# Design review: a helical minibinder for a putative pre-16S rRNA nuclease

## The starting design and how it sits

The starting design is a 71-residue minibinder that lays two helices against a putative pre-16S rRNA nuclease from Myxococcia. All structures and binding outcomes here come from computation, not measurement.

Target sequence: MPRRVVAVDLGTRRMGVAVTDGLGLTAQPHATIERHGGQRDLDAIAAVVKQFDAERVVLGLPLDPEGRAGRAARSAEAFAERLRAVLTVPVEMIDESFSTVEATEVLLAADMSREKRKQVIDRVAAAIILQRWLAARPVLPESAP

Starting binder sequence: NSKEFRRDLRRLRRELIDELREIVKEYKRKVAEDGGDDDEEEHEDELIDDLVPLYQKFYKRYLEIRRLARQ

Predicted starting complex, target first:
């Protein structure tokens, strides 16, 4: 049975979390974690890794629309290095250059609280990161034809 | 070039917004059907499950637009 993979969308105030299903085939939105900064954020991710016995963490790399690294990307890379220091599993970065900001405007029409809309968006973003990782990995062939 | 990229991206974003509106409309319909009961979390999970593949589809198109702009 494949071990779980955890994806994290690093926001400024919150982190969205998604986890692979038990077959390693789909991205399942899981939770939103409020950020407190420093070691607390690292510990929160480590707790998710332990909860799911994850084999890997995937972080979004927030590139600009043209795919270039700016301040947000450098901050995410610095966070990844700190996270690698506290985890025993690899941390991988995946391109997160396509924004979910459009969902915010449309979700205003959904009659949801502001907090809930943010949670929905964060969980969607994390699941997208994980789905992108799943799509990019090598696909092992099934039994020989 | 950057003008074509921005134009193509705006068009893609508009199409995304249209499809987002349809998903949210269906979500609202389901919530109204249940009378706003405690099933709210189930409907929210369904909403998220609809949004993820939509964004993945549009991300693939975005990558194509970005790749062409770099030529």

The binder's first helix runs from the target's Pro65 loop, past Phe98, and along the target helix bearing Glu102 and Val106. Its second helix returns across target Val120, Val124 and Ala127, passes Phe98 and ends near target Asp95 and Ser97. Each candidate is made from, and compared with, the baseline, meaning the best design so far.

## The Glu102 helix and the aromatic contacts

The first candidate carries Ile17Lys, replacing a first-helix isoleucine that rests against target Glu102. Predicted affinity is higher, and the edit enters the baseline. The lysine keeps that contact, reaches target Val106 and forms a salt bridge with target Glu105. It probably suits this mixed surface because its carbon chain can lie along the helix while its positive tip meets an acid.

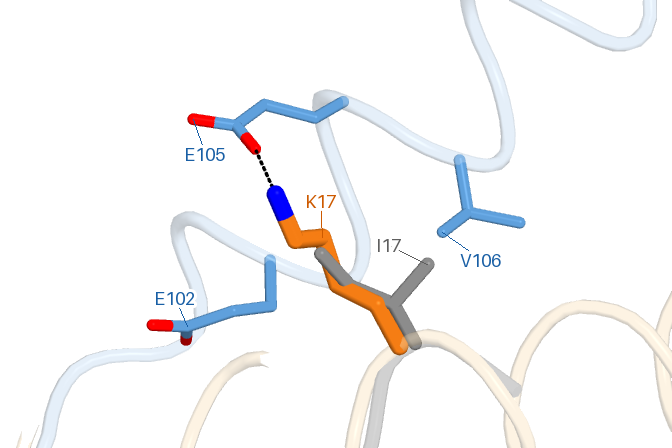
Ile17Lys beside target Glu102, Glu105 and Val106, with the old side chain gray, the new one orange and target residues blue. The close-ups each come from a single predicted structure, whose polar contacts are dashed; the text goes by what most predictions agree on, which may be fewer bonds.

Phe5Ser, Ile48Phe and Tyr62His come together. Binder Phe5 touches target Pro65 and Glu66, and binder Ile48 sits among target Pro29, Val120, Arg123 and Val124. Binder Tyr62 lies against target Pro65, Ser97 and Phe98, hydrogen bonding to Ser97 and the Pro65 backbone. The modelled interaction gets much weaker. Ser5 has no lasting contact and His62 retains only target Phe98, while Phe48 keeps the isoleucine's partners. Loss of the hold on the Pro65 loop is a plausible cause, though the edits cannot be separated.

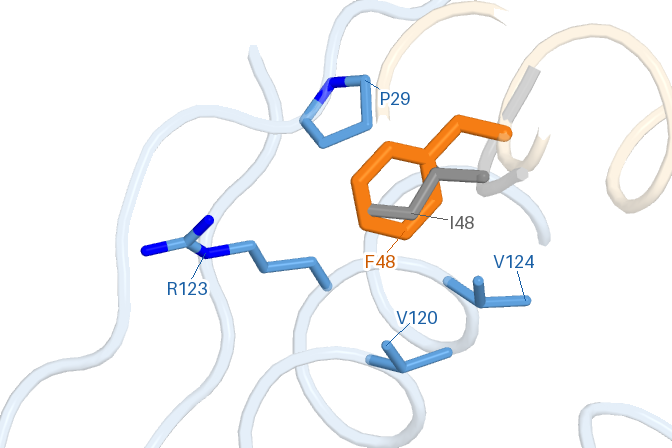
Ile48Phe with target Pro29, Val120, Arg123 and Val124.

The next candidate combines Glu4Arg, Tyr55His and Tyr62Phe. Binder Glu4 has no regular partner, and binder Tyr62 spans the target's Pro65 and Ser97 loops. Binder Tyr55 nestles among target Phe98, Thr100, Ala103 and Ile128, with a hydrogen bond to the Ala103 backbone. This candidate is inferior by the score. His55 gains a hydrogen bond to target Arg132 but leaves Phe98 and Ala103. Phe62 keeps the ring contacts without the hydrogen bonds, and Arg4 stays unengaged. Either tyrosine replacement could be responsible.

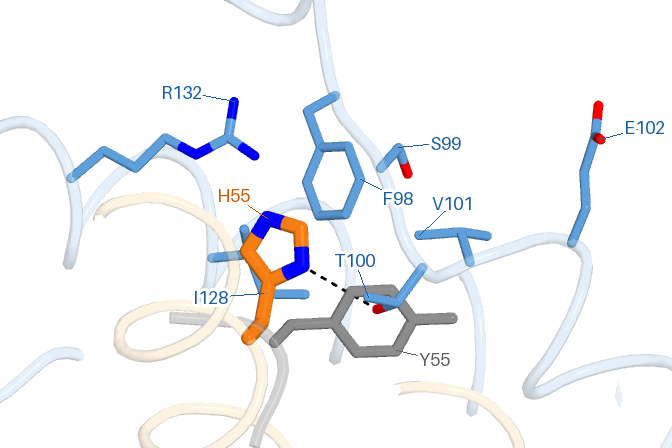
Tyr55His with target Phe98, Ser99, Thr100, Val101, Glu102, Ile128 and Arg132.

## The Val120 to Gln131 helix and its surroundings

Val52Ile adds a carbon to a binder side chain that meets target Val124 and Ala127. Predicted binding is about the same, so the baseline keeps valine. Ile52 touches only Ala127, and binder Gln56 parts from target Gln131. The extra bulk appears to be tolerated without adding useful packing.

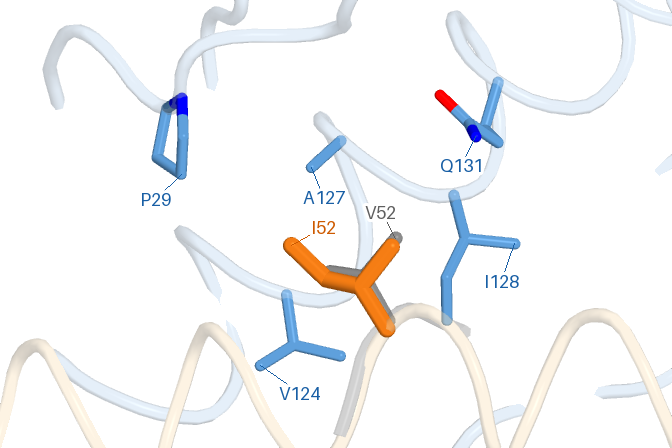
Val52Ile with target Pro29, Val124, Ala127, Ile128 and Gln131.

Arg21Leu, Ile48Leu and Gln56Asn alter binder residues that touch, respectively, target Val106, the patch around Val120 and Val124, and Gln131. The predicted effect is negative. Leu21 and Asn56 keep their partners, but Leu48 loses target Val124, and binder Val24 separates from target Leu107. Leucine's different branching may fit position 48 less well, although the other edits could contribute.

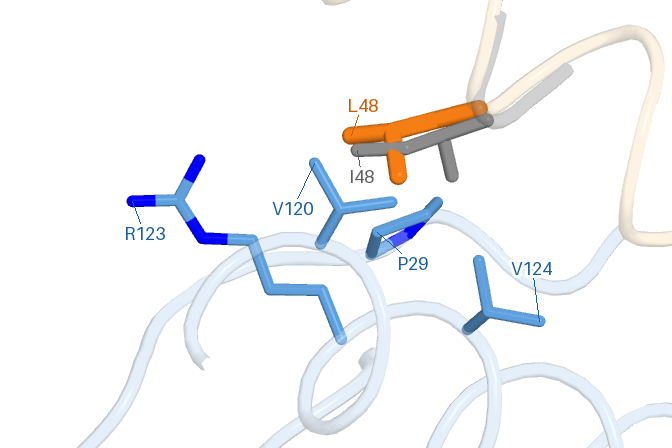
Ile48Leu against target Pro29, Val120, Arg123 and Val124.

Lys30Arg exchanges one positive side chain for another at a first-helix position with no sustained target contact. The score is essentially unchanged, and the baseline stands. The arginine finds no partner either, which probably explains why the swap matters so little.

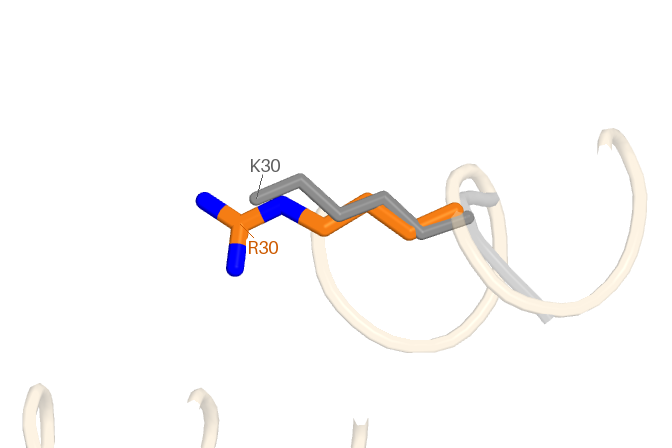
Lys30Arg, with no target residue near enough to be drawn.

Leu47Trp, Ile48Val and Tyr59Glu all fall on the second helix. Binder Leu47 touches target Val120 next to the Ile48 patch, while binder Tyr59 lies against target Phe98 and Arg132. Predicted affinity is far lower. The binder cannot be placed reliably on the target, so there are no new contacts to interpret. Crowding at 47, reduced packing at 48 and a charge replacing the ring at 59 are all possible causes.

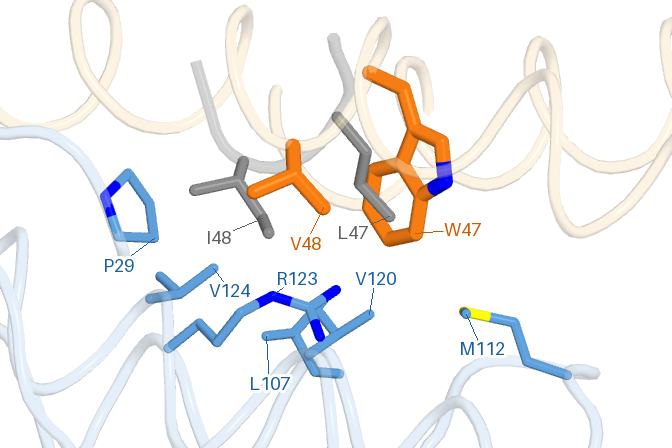
Ile48Val and Leu47Trp with target Pro29, Leu107, Met112, Val120, Arg123 and Val124.

## Phe98 and the Pro65 loop

Tyr55His now appears alone, replacing the binder ring that spans target Phe98, Thr100, Ala103 and Ile128. The edit is predicted to diminish binding. His55 hydrogen bonds to target Thr100 and Arg132 but gives up Phe98 and Ala103, and binder Arg13 loses a salt bridge to target Glu102. The new polar contacts apparently cannot replace tyrosine's reach and surface. This edit could therefore account for the earlier loss alongside Glu4Arg and Tyr62Phe.

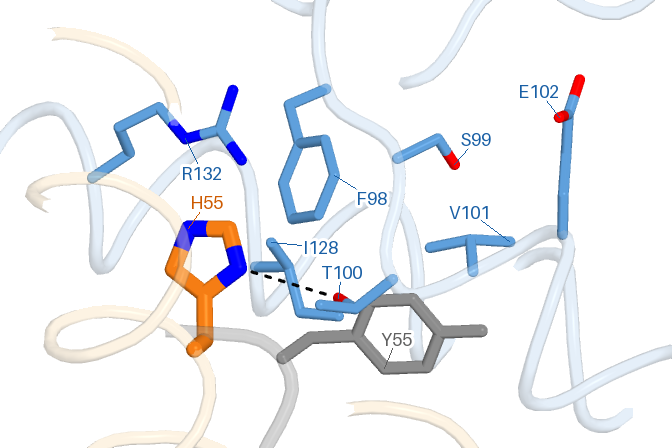
Tyr55His among target Phe98, Ser99, Thr100, Val101, Glu102, Ile128 and Arg132.

Arg70Met changes a residue near the binder's C-terminus that only grazes target Glu66. The modelled interaction holds roughly level, and the edit is not kept. Methionine is just as marginal a neighbor to Glu66, suggesting that the charge here contributes little.

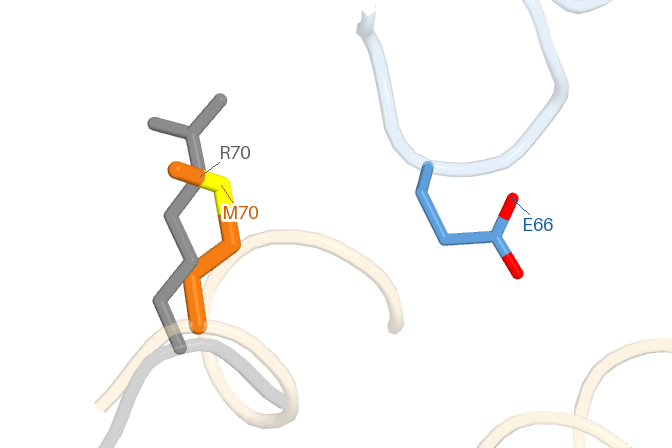
Arg70Met near target Glu66.

Leu9Lys replaces a first-helix leucine that brushes target Pro65 and Phe98. Predicted affinity is lower. Lys9 has only a faint contact with Pro65, while binder Phe5 loses target Glu66 and binder Tyr62 loses its packing against Pro65. A charge beside this largely nonpolar cluster may unsettle its neighbors.

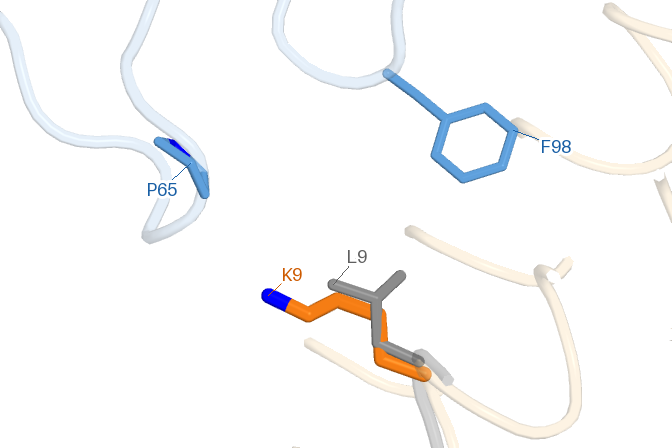
Leu9Lys near target Pro65 and Phe98.

Tyr62Arg puts a flexible, charged chain in place of the binder ring lying on target Pro65, Ser97 and Phe98. The predicted effect is strongly negative. Arg62 retains just the hydrogen bond to the Pro65 backbone. Binder Phe5 also comes away from Pro65, and binder Leu12 and Leu16 from Phe98. The six-membered ring seems to support a whole cluster that a hydrogen bond alone cannot hold together.

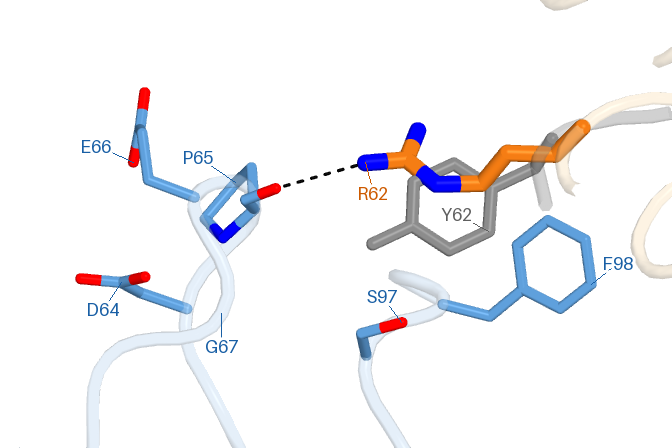
Tyr62Arg with target Asp64, Pro65, Glu66, Gly67, Ser97 and Phe98.

## The Val106 face and the ends of the interface

Leu9Ile, Leu20Lys and Arg21Trp share the first helix. Binder Leu9 skims target Pro65 and Phe98, binder Leu20 covers target Glu102, Ala103 and Val106, and binder Arg21 also meets Val106. By the score, the candidate is far inferior. Ile9 disengages and Trp21 shifts to target Ala109. Lys20 keeps Val106 but trades its other packing for hydrogen bonds to the backbone of target Val101 and Glu102, while binder Lys17 loses its packing on that helix. Placing a charge in the leucine's seat at 20 may be costly, but that edit is not isolated.

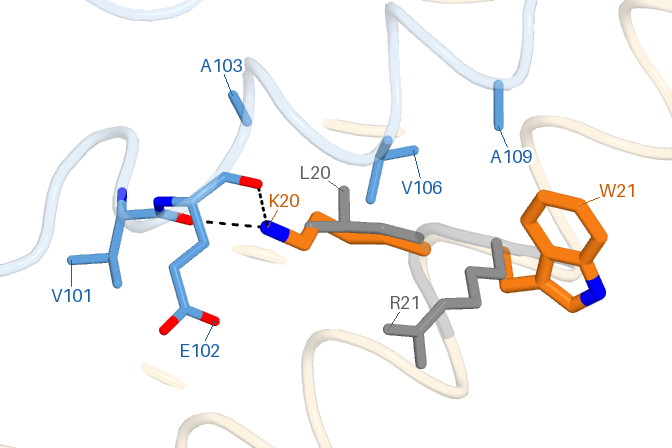
Leu20Lys and Arg21Trp with target Val101, Glu102, Ala103, Val106 and Ala109.

Phe5His, Glu40Asp and Leu47Gly involve both ends of the interface. In the baseline, binder Phe5 meets target Pro65 and Glu66, binder Glu40 forms a salt bridge with target Lys116, and binder Leu47 touches target Val120. The modelled interaction weakens sharply, and no dependable bound structure emerges. Glycine removes a side chain and tends to destabilize helices, so it is one suspect, along with the shorter acid and the more polar ring.

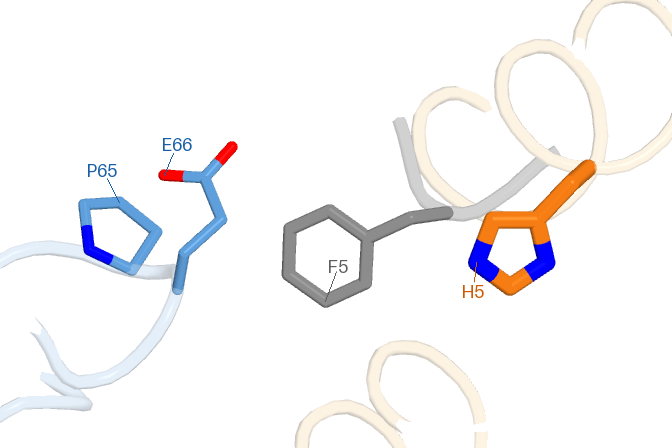
Phe5His, laid onto the earlier design's pose, with target Pro65 and Glu66.

Another candidate joins Arg13Lys, Arg21Leu and Tyr62Lys. Binder Arg13 touches target Phe98 and pairs with Glu102, binder Arg21 meets target Val106, and binder Tyr62 covers target Pro65, Ser97 and Phe98. These edits are predicted to diminish binding greatly. The placement is too uncertain to yield contacts. Losing the ring at 62 may be sufficient, given the result for Tyr62Arg alone.

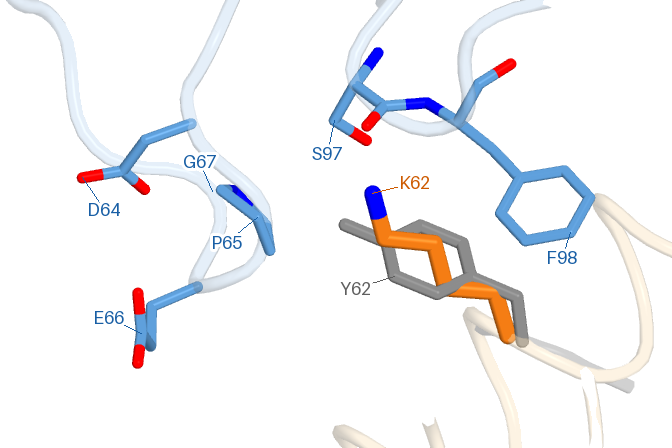
Tyr62Lys, laid onto the earlier design's pose, with target Asp64, Pro65, Glu66, Gly67, Ser97 and Phe98.

## Along the binder's second helix

Val52Phe introduces a ring where the binder's valine meets target Val124 and Ala127. Predicted affinity is much lower. Phe52 touches target Ala127 and Ile128 and leaves Val124. That shift alone hardly explains so large a loss, but the ring may be too bulky for the helices to sit closely together.

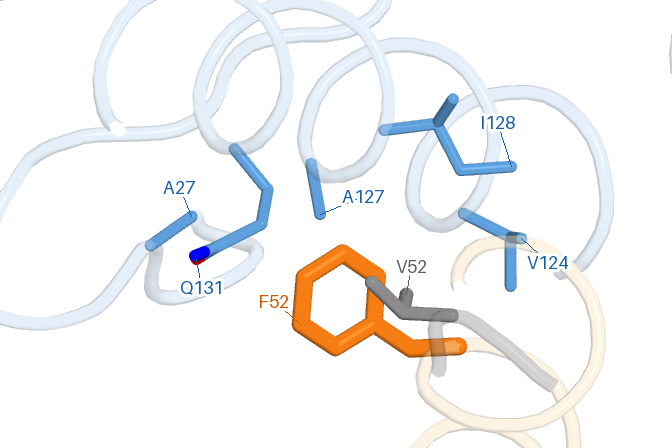
Val52Phe with target Ala27, Val124, Ala127, Ile128 and Gln131.

Arg66Gln changes a binder arginine that lies along target Glu66 and Gly67, forms a salt bridge with Asp95 and hydrogen bonds to Ser97. The modelled interaction gets weaker. The glutamine makes only glancing contact with target Pro65 and Asp95. Both length and positive charge probably matter at this acidic site.

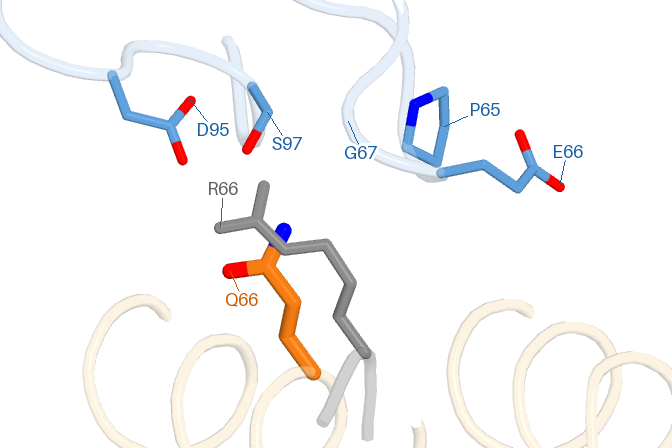
Arg66Gln with target Pro65, Glu66, Gly67, Asp95 and Ser97.

Pro53Ala edits a residue within the second helix that has no consistent contact with the target. The predicted effect is positive, and Ala53 joins Lys17 in the baseline. Alanine does not engage the target either. Elsewhere, binder Tyr27 gains a hydrogen bond to target Lys116 and binder Tyr55 gains one to target Glu102, while binder Ile48 loses target Pro29. Proline interrupts a helix's backbone hydrogen bonding, so its removal may let the helix present its side chains better.

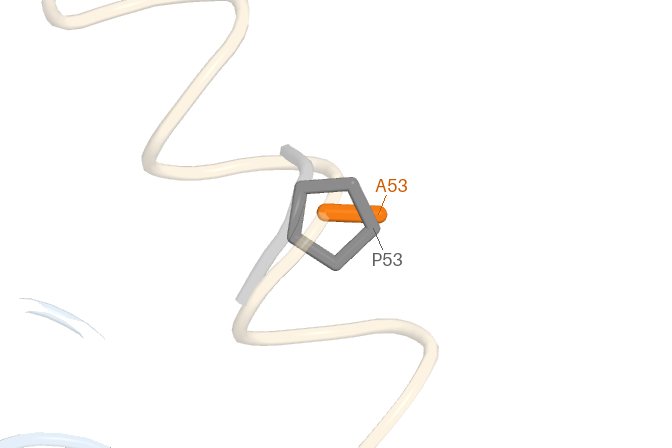
Pro53Ala, with no target residue close enough to be shown.

Leu51Met, Val52Ala and Tyr62Phe are made together on this baseline. Binder Leu51 touches target Val124, binder Val52 meets Val124 and Ala127, and binder Tyr62 provides ring contacts and hydrogen bonds at the Pro65 and Ser97 loops. The combination is predicted to boost binding, and all three edits are kept. Met51 holds Val124 and extends to target Ala103 and Leu107, while Ala52 sits only lightly against the target. Phe62 preserves the packing with target Pro65, Ser97 and Phe98 without a hydroxyl. Methionine's longer reach is a plausible source of the gain, but no edit can be credited alone.

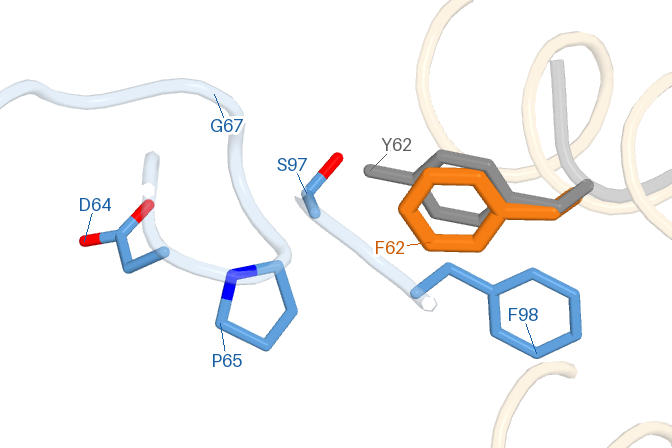
Tyr62Phe with target Asp64, Pro65, Gly67, Ser97 and Phe98.

## The whole interface

The best design carries Ile17Lys, Leu51Met, Val52Ala, Pro53Ala and Tyr62Phe. It is far superior to the starting design by the score, and its interface is predicted with confidence.

Final binder sequence: NSKEFRRDLRRLRRELKDELREIVKEYKRKVAEDGGDDDEEEHEDELIDDMAALYQKFYKRFLEIRRLARQ

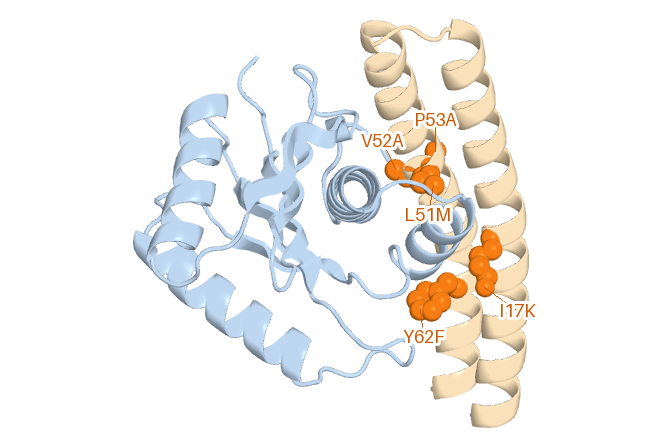
The final complex, with the target pale blue, the binder pale orange and the side chains that differ from the start as orange spheres.

The predictions favor an aromatic core around target Phe98. At binder position 55 they prefer tyrosine, which reaches the target backbone at Ala103, over histidine. At 62 they accept phenylalanine or tyrosine, whereas arginine does badly, as do the combinations containing histidine or lysine. Binder Phe5, Leu12, Leu16 and Phe58 complete this region, and lysine at neighboring position 9 is disfavored.

Along the target's helices, the favored design presents nonpolar Leu20, Leu47, Ile48 and Met51, although the evidence for each comes from combined edits. Binder position 52 accommodates alanine, valine or isoleucine but not phenylalanine, and position 53 does better with alanine than with proline.

Positive charge is favored where it reaches a target acid, as binder Lys17 does with Glu105 and binder Arg66 with Asp95, while the swaps at peripheral positions 30 and 70 make little difference. Overall, the predictions favor keeping those salt bridges and aromatic rings, and avoiding new charges in the nonpolar contacts, a bulky ring at 52 and proline in the middle of the second helix.